User: What is the target, and where does the binder sit on it?

Target: MIAFSDVAVSFDVTSANGSIRVVPYVVSVYDTGLDYDLHVLKSGASGTSNVSQSGSLHLRGGESRAVSTLAVSSAKGEACKVSITLMQAGRVIRTVSTDCGTGSAYQATR

Starting nanobody: QWQLVESGGGLVQAGGSLRLSCTASGFTGGFILSGWYRQTAGNEREWVAFIINTGATRYADSVKGRFTISRDNAKNTVYLQMNSLKPEDTAVYYCAAKPRGARTKSWGQGTPVTVSS

Co-folded model of the target and the binder:
């Protein structure tokens, strides 16, 4: 029963030691369970890689929770995009994406 | 570094109103979550109201219908309008907010509210 507007996502994207670390955070106004699909797509001179994870979250209303921690290798000039799809009972609630190729500062613009 | 700055607390008679404000000083980004908590002596800090960046809100049962949380995104300010105040609302009120992409929630210093009967 969670509506599109009852859930928000932000990404923490940092760069260290030749890798990009991505942590999606989810907040809900209501106590609820959600399922997620998380995808990281990298592309560059040597080709494309696509990493995915899925799982479940239990959220208390008004608390932000880390979904997972992803670390991917980085090279200069590589494109990187992370997206998360949140679902409930098989129904998509939200899909949110961000760039992960810059590595220094988070931007949560859709 | 930026900080949360609370204002609007004070002494008020039961049945009265107060408006609390919390401004993110030195910060120009957005927040995924903003809210108000309160704490009385000898008790754990409890949530009162929160608002997420979509505009959705939620209230604790003890304040529903009397308190209203709102945001002014242009001023990076969150408000708590407190109406029909009761002595039980006496507490230190804390603003909390989580910036987009931050790992942890940031807290204000607290503003005392006393409701006398």
């Amino acid at each position: 029963m969670i509506a599109f507007s009852d859930v928000a996502v932000s990404f923490d994207v940092t760069s260290a030691n030749g890798s990009i670390r991505v942590v999606p955070y989810v907040v809900s106004v209501y106590d609820t369970g959600l399922d997620y699909d998380l995808h990281v797509l990298k592309s560059g001179a040597s080709g494309t890689s696509n990493v995915s994870q899925s799982g479940s979250l239990h959220l208390r209303g008004g608390e932000s929770r880390a979904v997972s921690t992803l670390a991917v290798s980085s090279a200069k000039g590589e494109a990187c995009k992370v997206s998360i799809t949140l679902m409930q009972a098989g129904r998509v609630i939200r899909t949110v994406s961000t760039d992960c190729g810059t590595g220094s500062a988070y931007q949560a613009t859709r | 570094q930026w900080q949360l700055v609370e204002s609007g607390g004070g002494l008020v008679q039961a049945g009265g109103s107060l408006r609390l404000s919390c401004t993110a000083s030195g910060f120009t980004g957005g927040f995924i979550l903003s809210g108000w908590y309160r704490q009385t002596a000898g008790n754990e800090r409890e949530w009162v109201a929160f608002i997420i960046n979509t505009g959705a809100t939620r209230y604790a049962d003890s304040v529903k219908g009397r308190f209203t949380i709102s945001r002014d995104n242009a001023k990076n300010t969150v408000y708590l309008q407190m109406n029909s105040l009761k002595p039980e609302d006496t507490a230190v009120y804390y603003c909390a907010a989580k910036p987009r992409g931050a790992r942890t929630k940031s807290w204000g210093q607290g503003t005392p509210v006393t409701v006398s009967s």

Advisor: The target is CsgH, a chaperone of curli-like amyloid fiber formation, from an unclassified Caballeronia. The site spans its strand residues Val7 to Asp12, Tyr25 and Val27, bordered by helical Ser5 and Asp6 and loops around Val29 and Gly62. Structures and binding outcomes here are all computed, so experiments could disagree. Numbering is sequential along each chain and follows no antibody scheme.

User: The first round is I52T+R100Y. Binder Ile52, in CDR2, rests on target Asp6, Val7, Val27 and Val29; Arg100, in CDR3, meets target Ser10, Tyr106 and Ala108. Would the pair bind any differently from the start?

Advisor: Yes, far more weakly in the prediction, with no reliable pose. Losing isoleucine's nonpolar packing may matter, but either swap could be responsible.

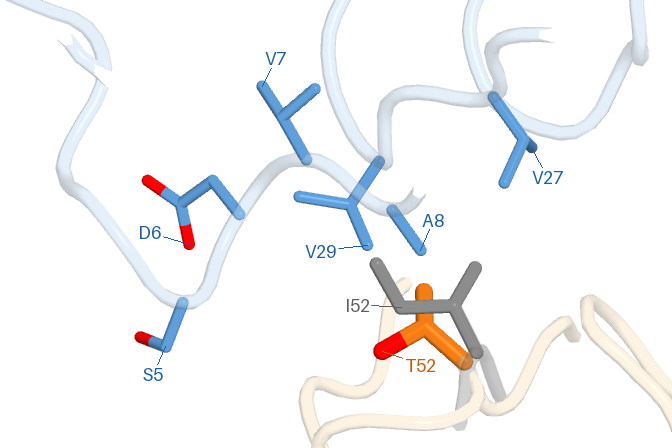
I52T overlaid on the earlier pose near target Val7, Val27 and Val29, with the old side chain gray, the new orange and target residues blue. Only one of the repeated predictions is pictured each time, with dashes for its possible hydrogen bonds; the description keeps to bonds found in a majority of the models.

User: Binder Phe50 lies against target Val29, Gly61 and Gly62, and binder Ala56 against that same valine. Does F50V+A56V improve affinity?

Advisor: No, predicted affinity drops sharply, and the binder's placement is uncertain. Valine may be too short to replace a ring covering the glycines, though crowding at 56 could contribute.

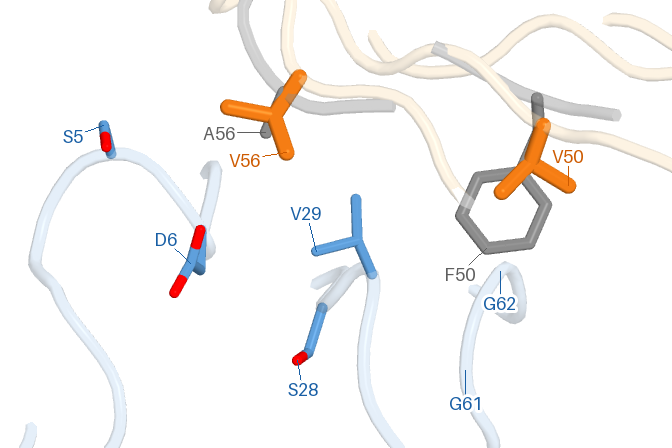
F50V+A56V beside target Val29, Gly61 and Gly62.

User: Binder Thr54 touches target Ser5 and hydrogen-bonds to its backbone. Does T54Y weaken or strengthen the grip?

Advisor: It weakens the modelled grip, leaving no dependable pose. Tyrosine's hydroxyl probably sits too far out to make threonine's bond.

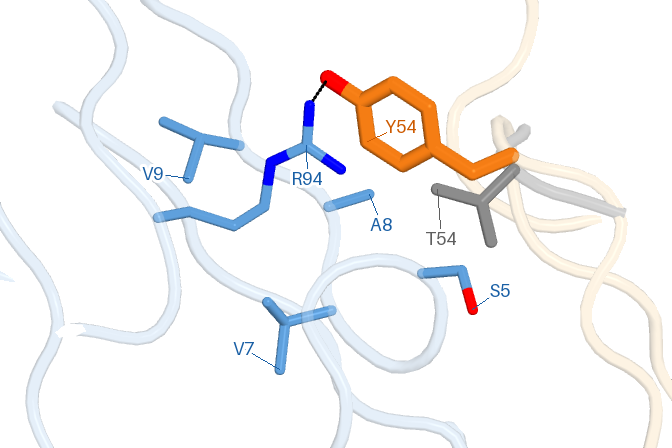
T54Y near target Ser5, Val7 and Ala8.

User: Binder Asn53 only grazes target Ala8. Does N53Y cost any binding?

Advisor: No, predicted binding holds. Tyr53 settles against target Ala8 and Thr109, but the added contact brings no evident gain, so the swap is not kept.

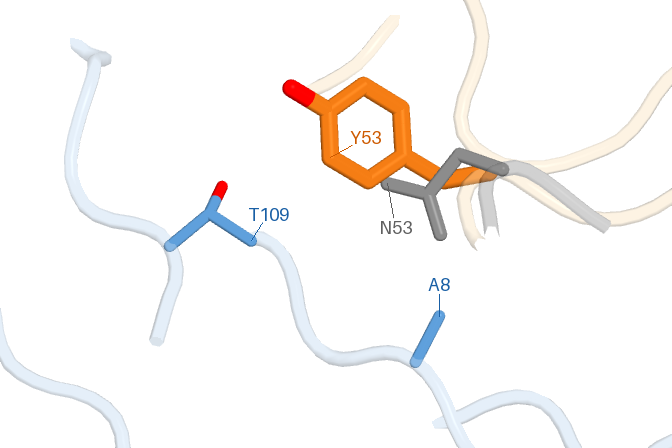
N53Y with target Ala8 and Thr109.

User: F50Y+T54P changes the ring over target Val29 and the glycines, and the threonine bonded to target Ser5. True or false: the binder no longer binds as well.

Advisor: True, it is predicted to bind far less well, without a trustworthy pose. The added hydroxyl may fit poorly, and proline cannot donate threonine's hydrogen bond, but their effects are not separated.

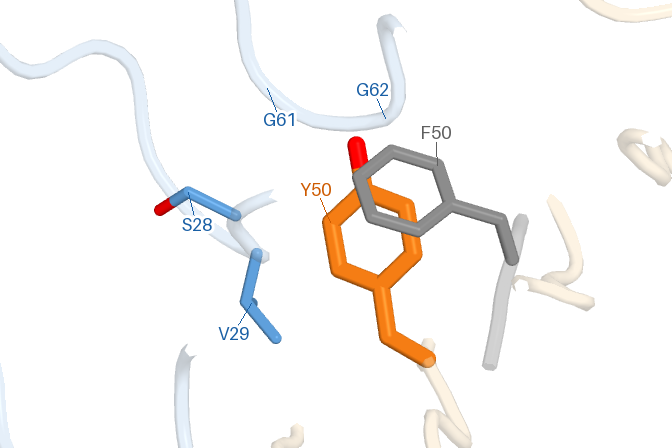
F50Y near target Val29, Gly61 and Gly62.

User: Would I52F, replacing the isoleucine among target Val7, Val27 and Val29, change binding?

Advisor: Yes, computed binding is much weaker, and no clear pose emerges. This valine patch seems to suit a branched aliphatic side chain better than a bulky, rigid ring.

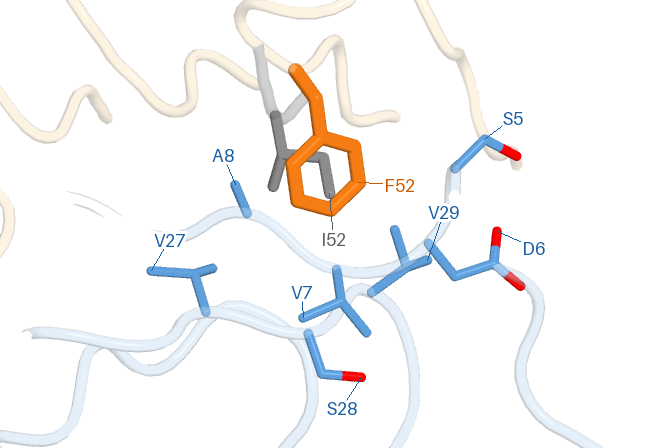
I52F among target Asp6, Val7, Val27 and Val29.

User: F50L+T54Q revisits the contacts with the target's glycine loop and Ser5. Tell me whether affinity improves.

Advisor: No, expected affinity drops, and the new contacts are uncertain. Leucine lacks a flat face and glutamine may overreach the backbone; either could explain it.

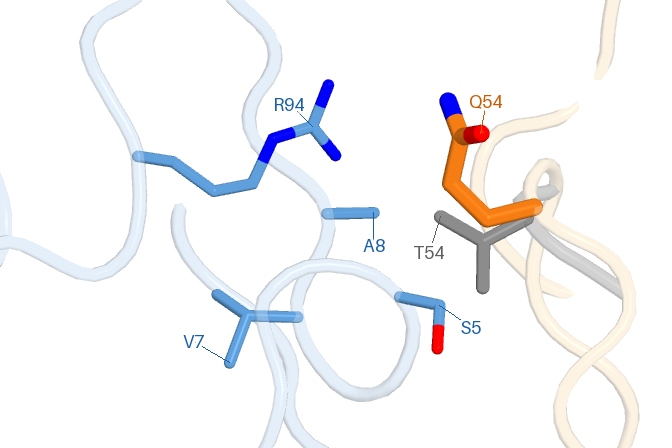
T54Q near target Ser5, Val7 and Ala8.

User: Does N53P, at the asparagine brushing target Ala8, weaken or strengthen the grip?

Advisor: Neither, the predicted grip is essentially unchanged. Pro53 leans on target Ala8 while binder Ile32 loses contact with it, perhaps an even trade.

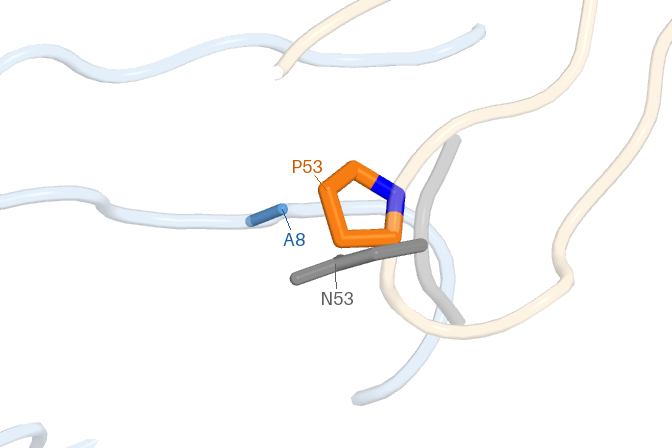
N53P beside target Ala8.

User: In CDR3, Lys98 touches and hydrogen-bonds to target Ser64, while Arg103 skims target Tyr25. Does K98Q+R103V cost anything?

Advisor: No, modelled binding holds. Gln98 keeps the hydrogen bond and Val103 still skims the tyrosine, suggesting neither positive charge is essential here.

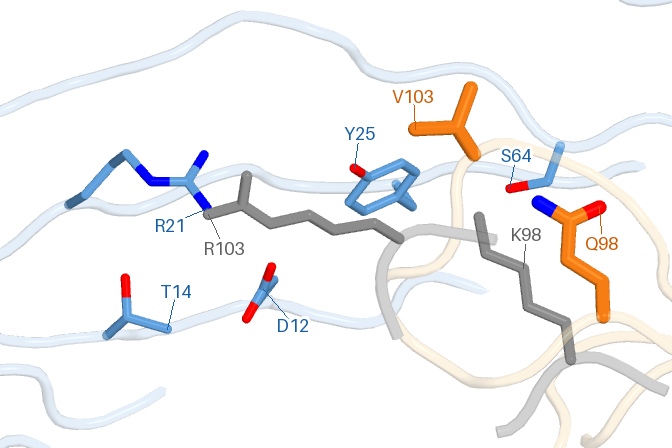
K98Q+R103V with target Asp12, Tyr25 and Ser64.

User: F50S alone replaces the ring on target Val29, Gly61 and Gly62. True or false: binding falls short of the best design so far.

Advisor: True, predicted binding is weaker, with no settled pose. Small, polar serine probably cannot cover the exposed glycine backbone as phenylalanine does.

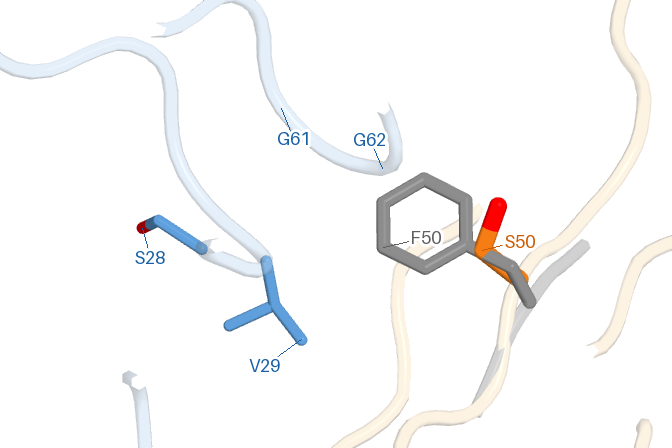
F50S facing target Val29, Gly61 and Gly62.

User: Binder Asn53 and Ala102 lightly touch target Ala8 and Tyr25, respectively. Would N53P+A102I bind any differently?

Advisor: No, essentially no differently in the prediction. Pro53 again meets target Ala8, Ile102 finds no lasting partner, and binder Lys98 loses its bond to target Ser64, which appears dispensable.

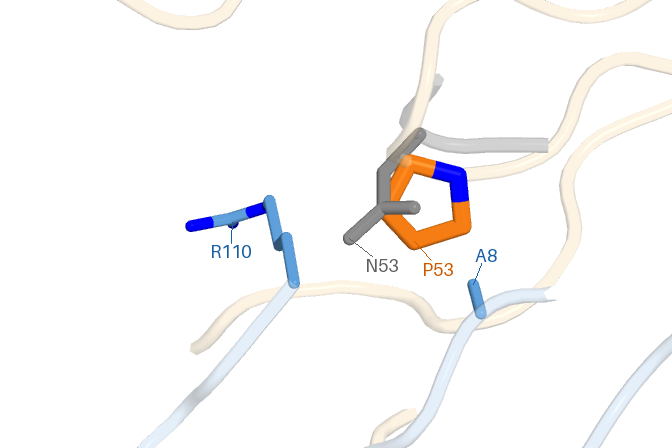
N53P with target Ala8 and Arg110.

User: Leu33, in CDR1, contacts target Val27 and Gly62, and binder Asn53 grazes target Ala8. Does L33Y+N53S improve affinity?

Advisor: No, computed affinity is steady. Tyr33 keeps only the glycine contact and Ser53 still grazes the alanine, so both positions seem tolerant. The start remains the best design so far.

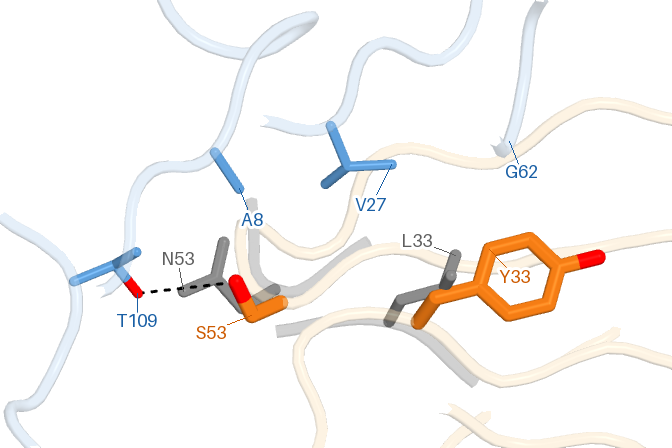
L33Y+N53S near target Ala8, Val27 and Gly62.

User: Does N53A, trimming that asparagine beside target Ala8, weaken or strengthen the grip?

Advisor: It strengthens the predicted grip and is carried forward in the best design so far. Ala53 still hardly reaches target Ala8, so the contacts do not explain why it succeeds over tyrosine or proline.

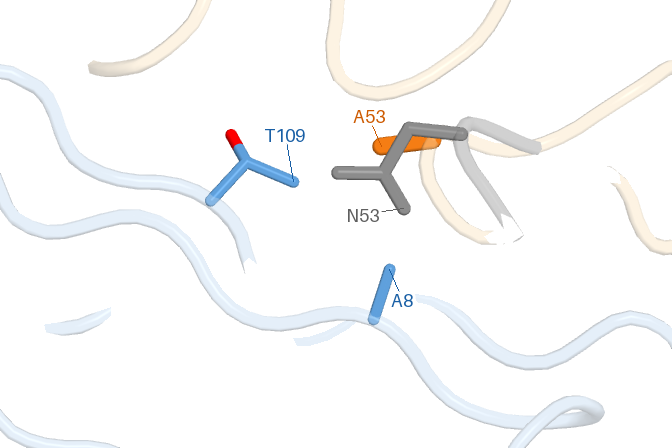
N53A beside target Ala8 and Thr109.

User: In that design, binder Ala56 just brushes target Ser5, Asp6 and Val29. Does A56S cost any binding?

Advisor: No, binding is expected to hold. Ser56 hydrogen-bonds to the backbone of target Ser5, perhaps only repaying the cost of shedding water. The swap is not kept.

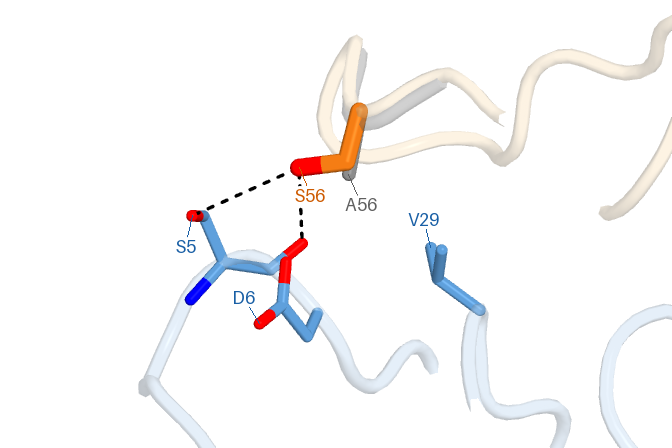
A56S with target Ser5, Asp6 and Val29.

User: Ile32, in CDR1, lies across target Ala8, Val9, Ser10 and Val27. True or false: with I32T, the binder no longer matches the best design so far.

Advisor: True, it binds less well in the model. The pose changes, leaving Thr32 faintly touching target Gly61 and Gly62. A smaller, more polar side chain probably anchors poorly on the strands.

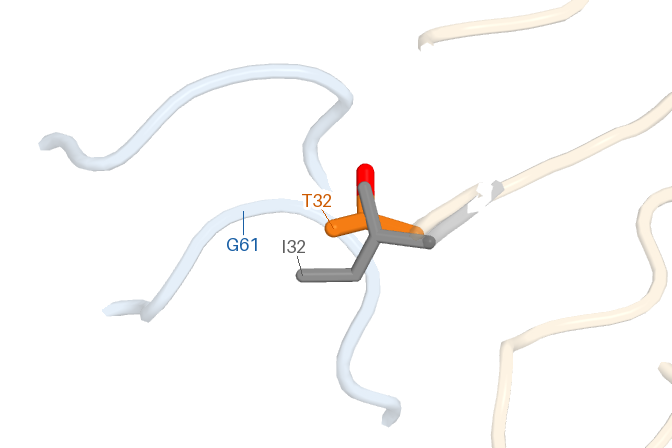
I32T near target Gly61, with the earlier binder overlaid on the variant's pose.

User: Would I32L, at the same isoleucine on those strands, change binding?

Advisor: Yes, predicted binding is stronger, so this swap joins N53A. Leu32 keeps isoleucine's partners and adds target Tyr25. Binder Leu33 and Lys98 gain packing against target Val27 and Tyr25, respectively, although hydrogen bonds from binder Lys98 to target Ser64 and binder Gly101 to target Ser10 disappear. Better nonpolar fit plausibly outweighs them.

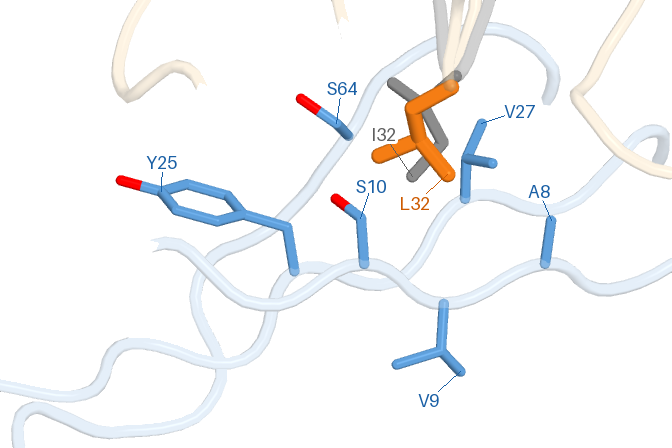
I32L against target Ala8, Val9, Ser10, Tyr25 and Val27.

User: Binder Lys98 now rests on target Tyr25 and Ser64, and binder Arg100 on target Ser10. Does K98Q+R100N improve affinity?

Advisor: Yes, predicted affinity improves, and both swaps are kept. Gln98 hydrogen-bonds to target Ser64, and Asn100 stays against target Ser10. Binder Gly101 regains its backbone bond to that Ser10, and binder Arg103 settles on target Tyr25. Shorter, neutral side chains may let CDR3 seat better, but this round isolates neither swap.

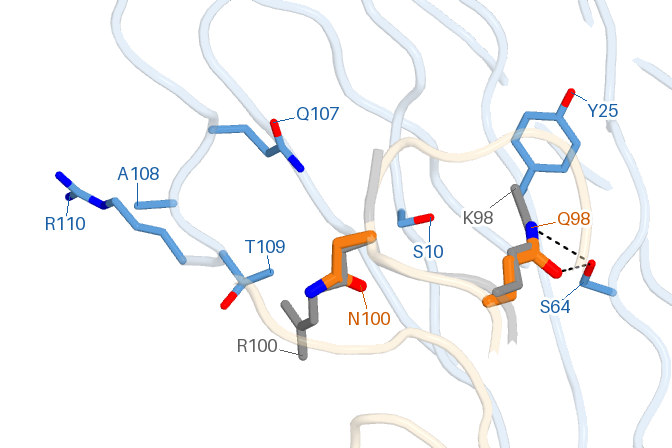
K98Q+R100N with target Ser10, Tyr25 and Ser64.

User: Which design ranks highest overall?

Advisor: The one carrying I32L+N53A+K98Q+R100N, predicted to bind far better than the start, with a confidently modelled interface.

Its sequence: QWQLVESGGGLVQAGGSLRLSCTASGFTGGFLLSGWYRQTAGNEREWVAFIIATGATRYADSVKGRFTISRDNAKNTVYLQMNSLKPEDTAVYYCAAQPNGARTKSWGQGTPVTVSS

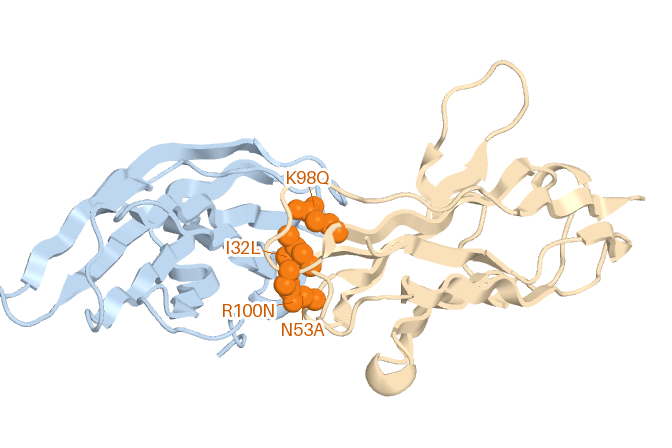
The whole complex, with the target pale blue, the binder pale orange and the I32L+N53A+K98Q+R100N side chains as orange spheres.

User: What does this target want from a binder?

Advisor: The predictions favor a closely fitted nonpolar core: binder Leu32 across the target's strands, Ile52 among its valines, and Phe50 over its Val29, Gly61 and Gly62. Around that core, binder Thr54, Arg58 and Gly101 hydrogen-bond to target Ser5, Val29 and Ser10, respectively, though the arginine and glycine are never varied. Binder Arg103 forms a salt bridge with target Asp12 but lies near the like charge of target Arg21.

On the binder, they also favor alanine at 53 and, as a pair, neutral amides at 98 and 100. They disfavor threonine at 32, serine at 50, phenylalanine at 52 and tyrosine at 54. Shape in the core seems to matter most, since an added contact or hydrogen bond at the rim need not improve predicted binding.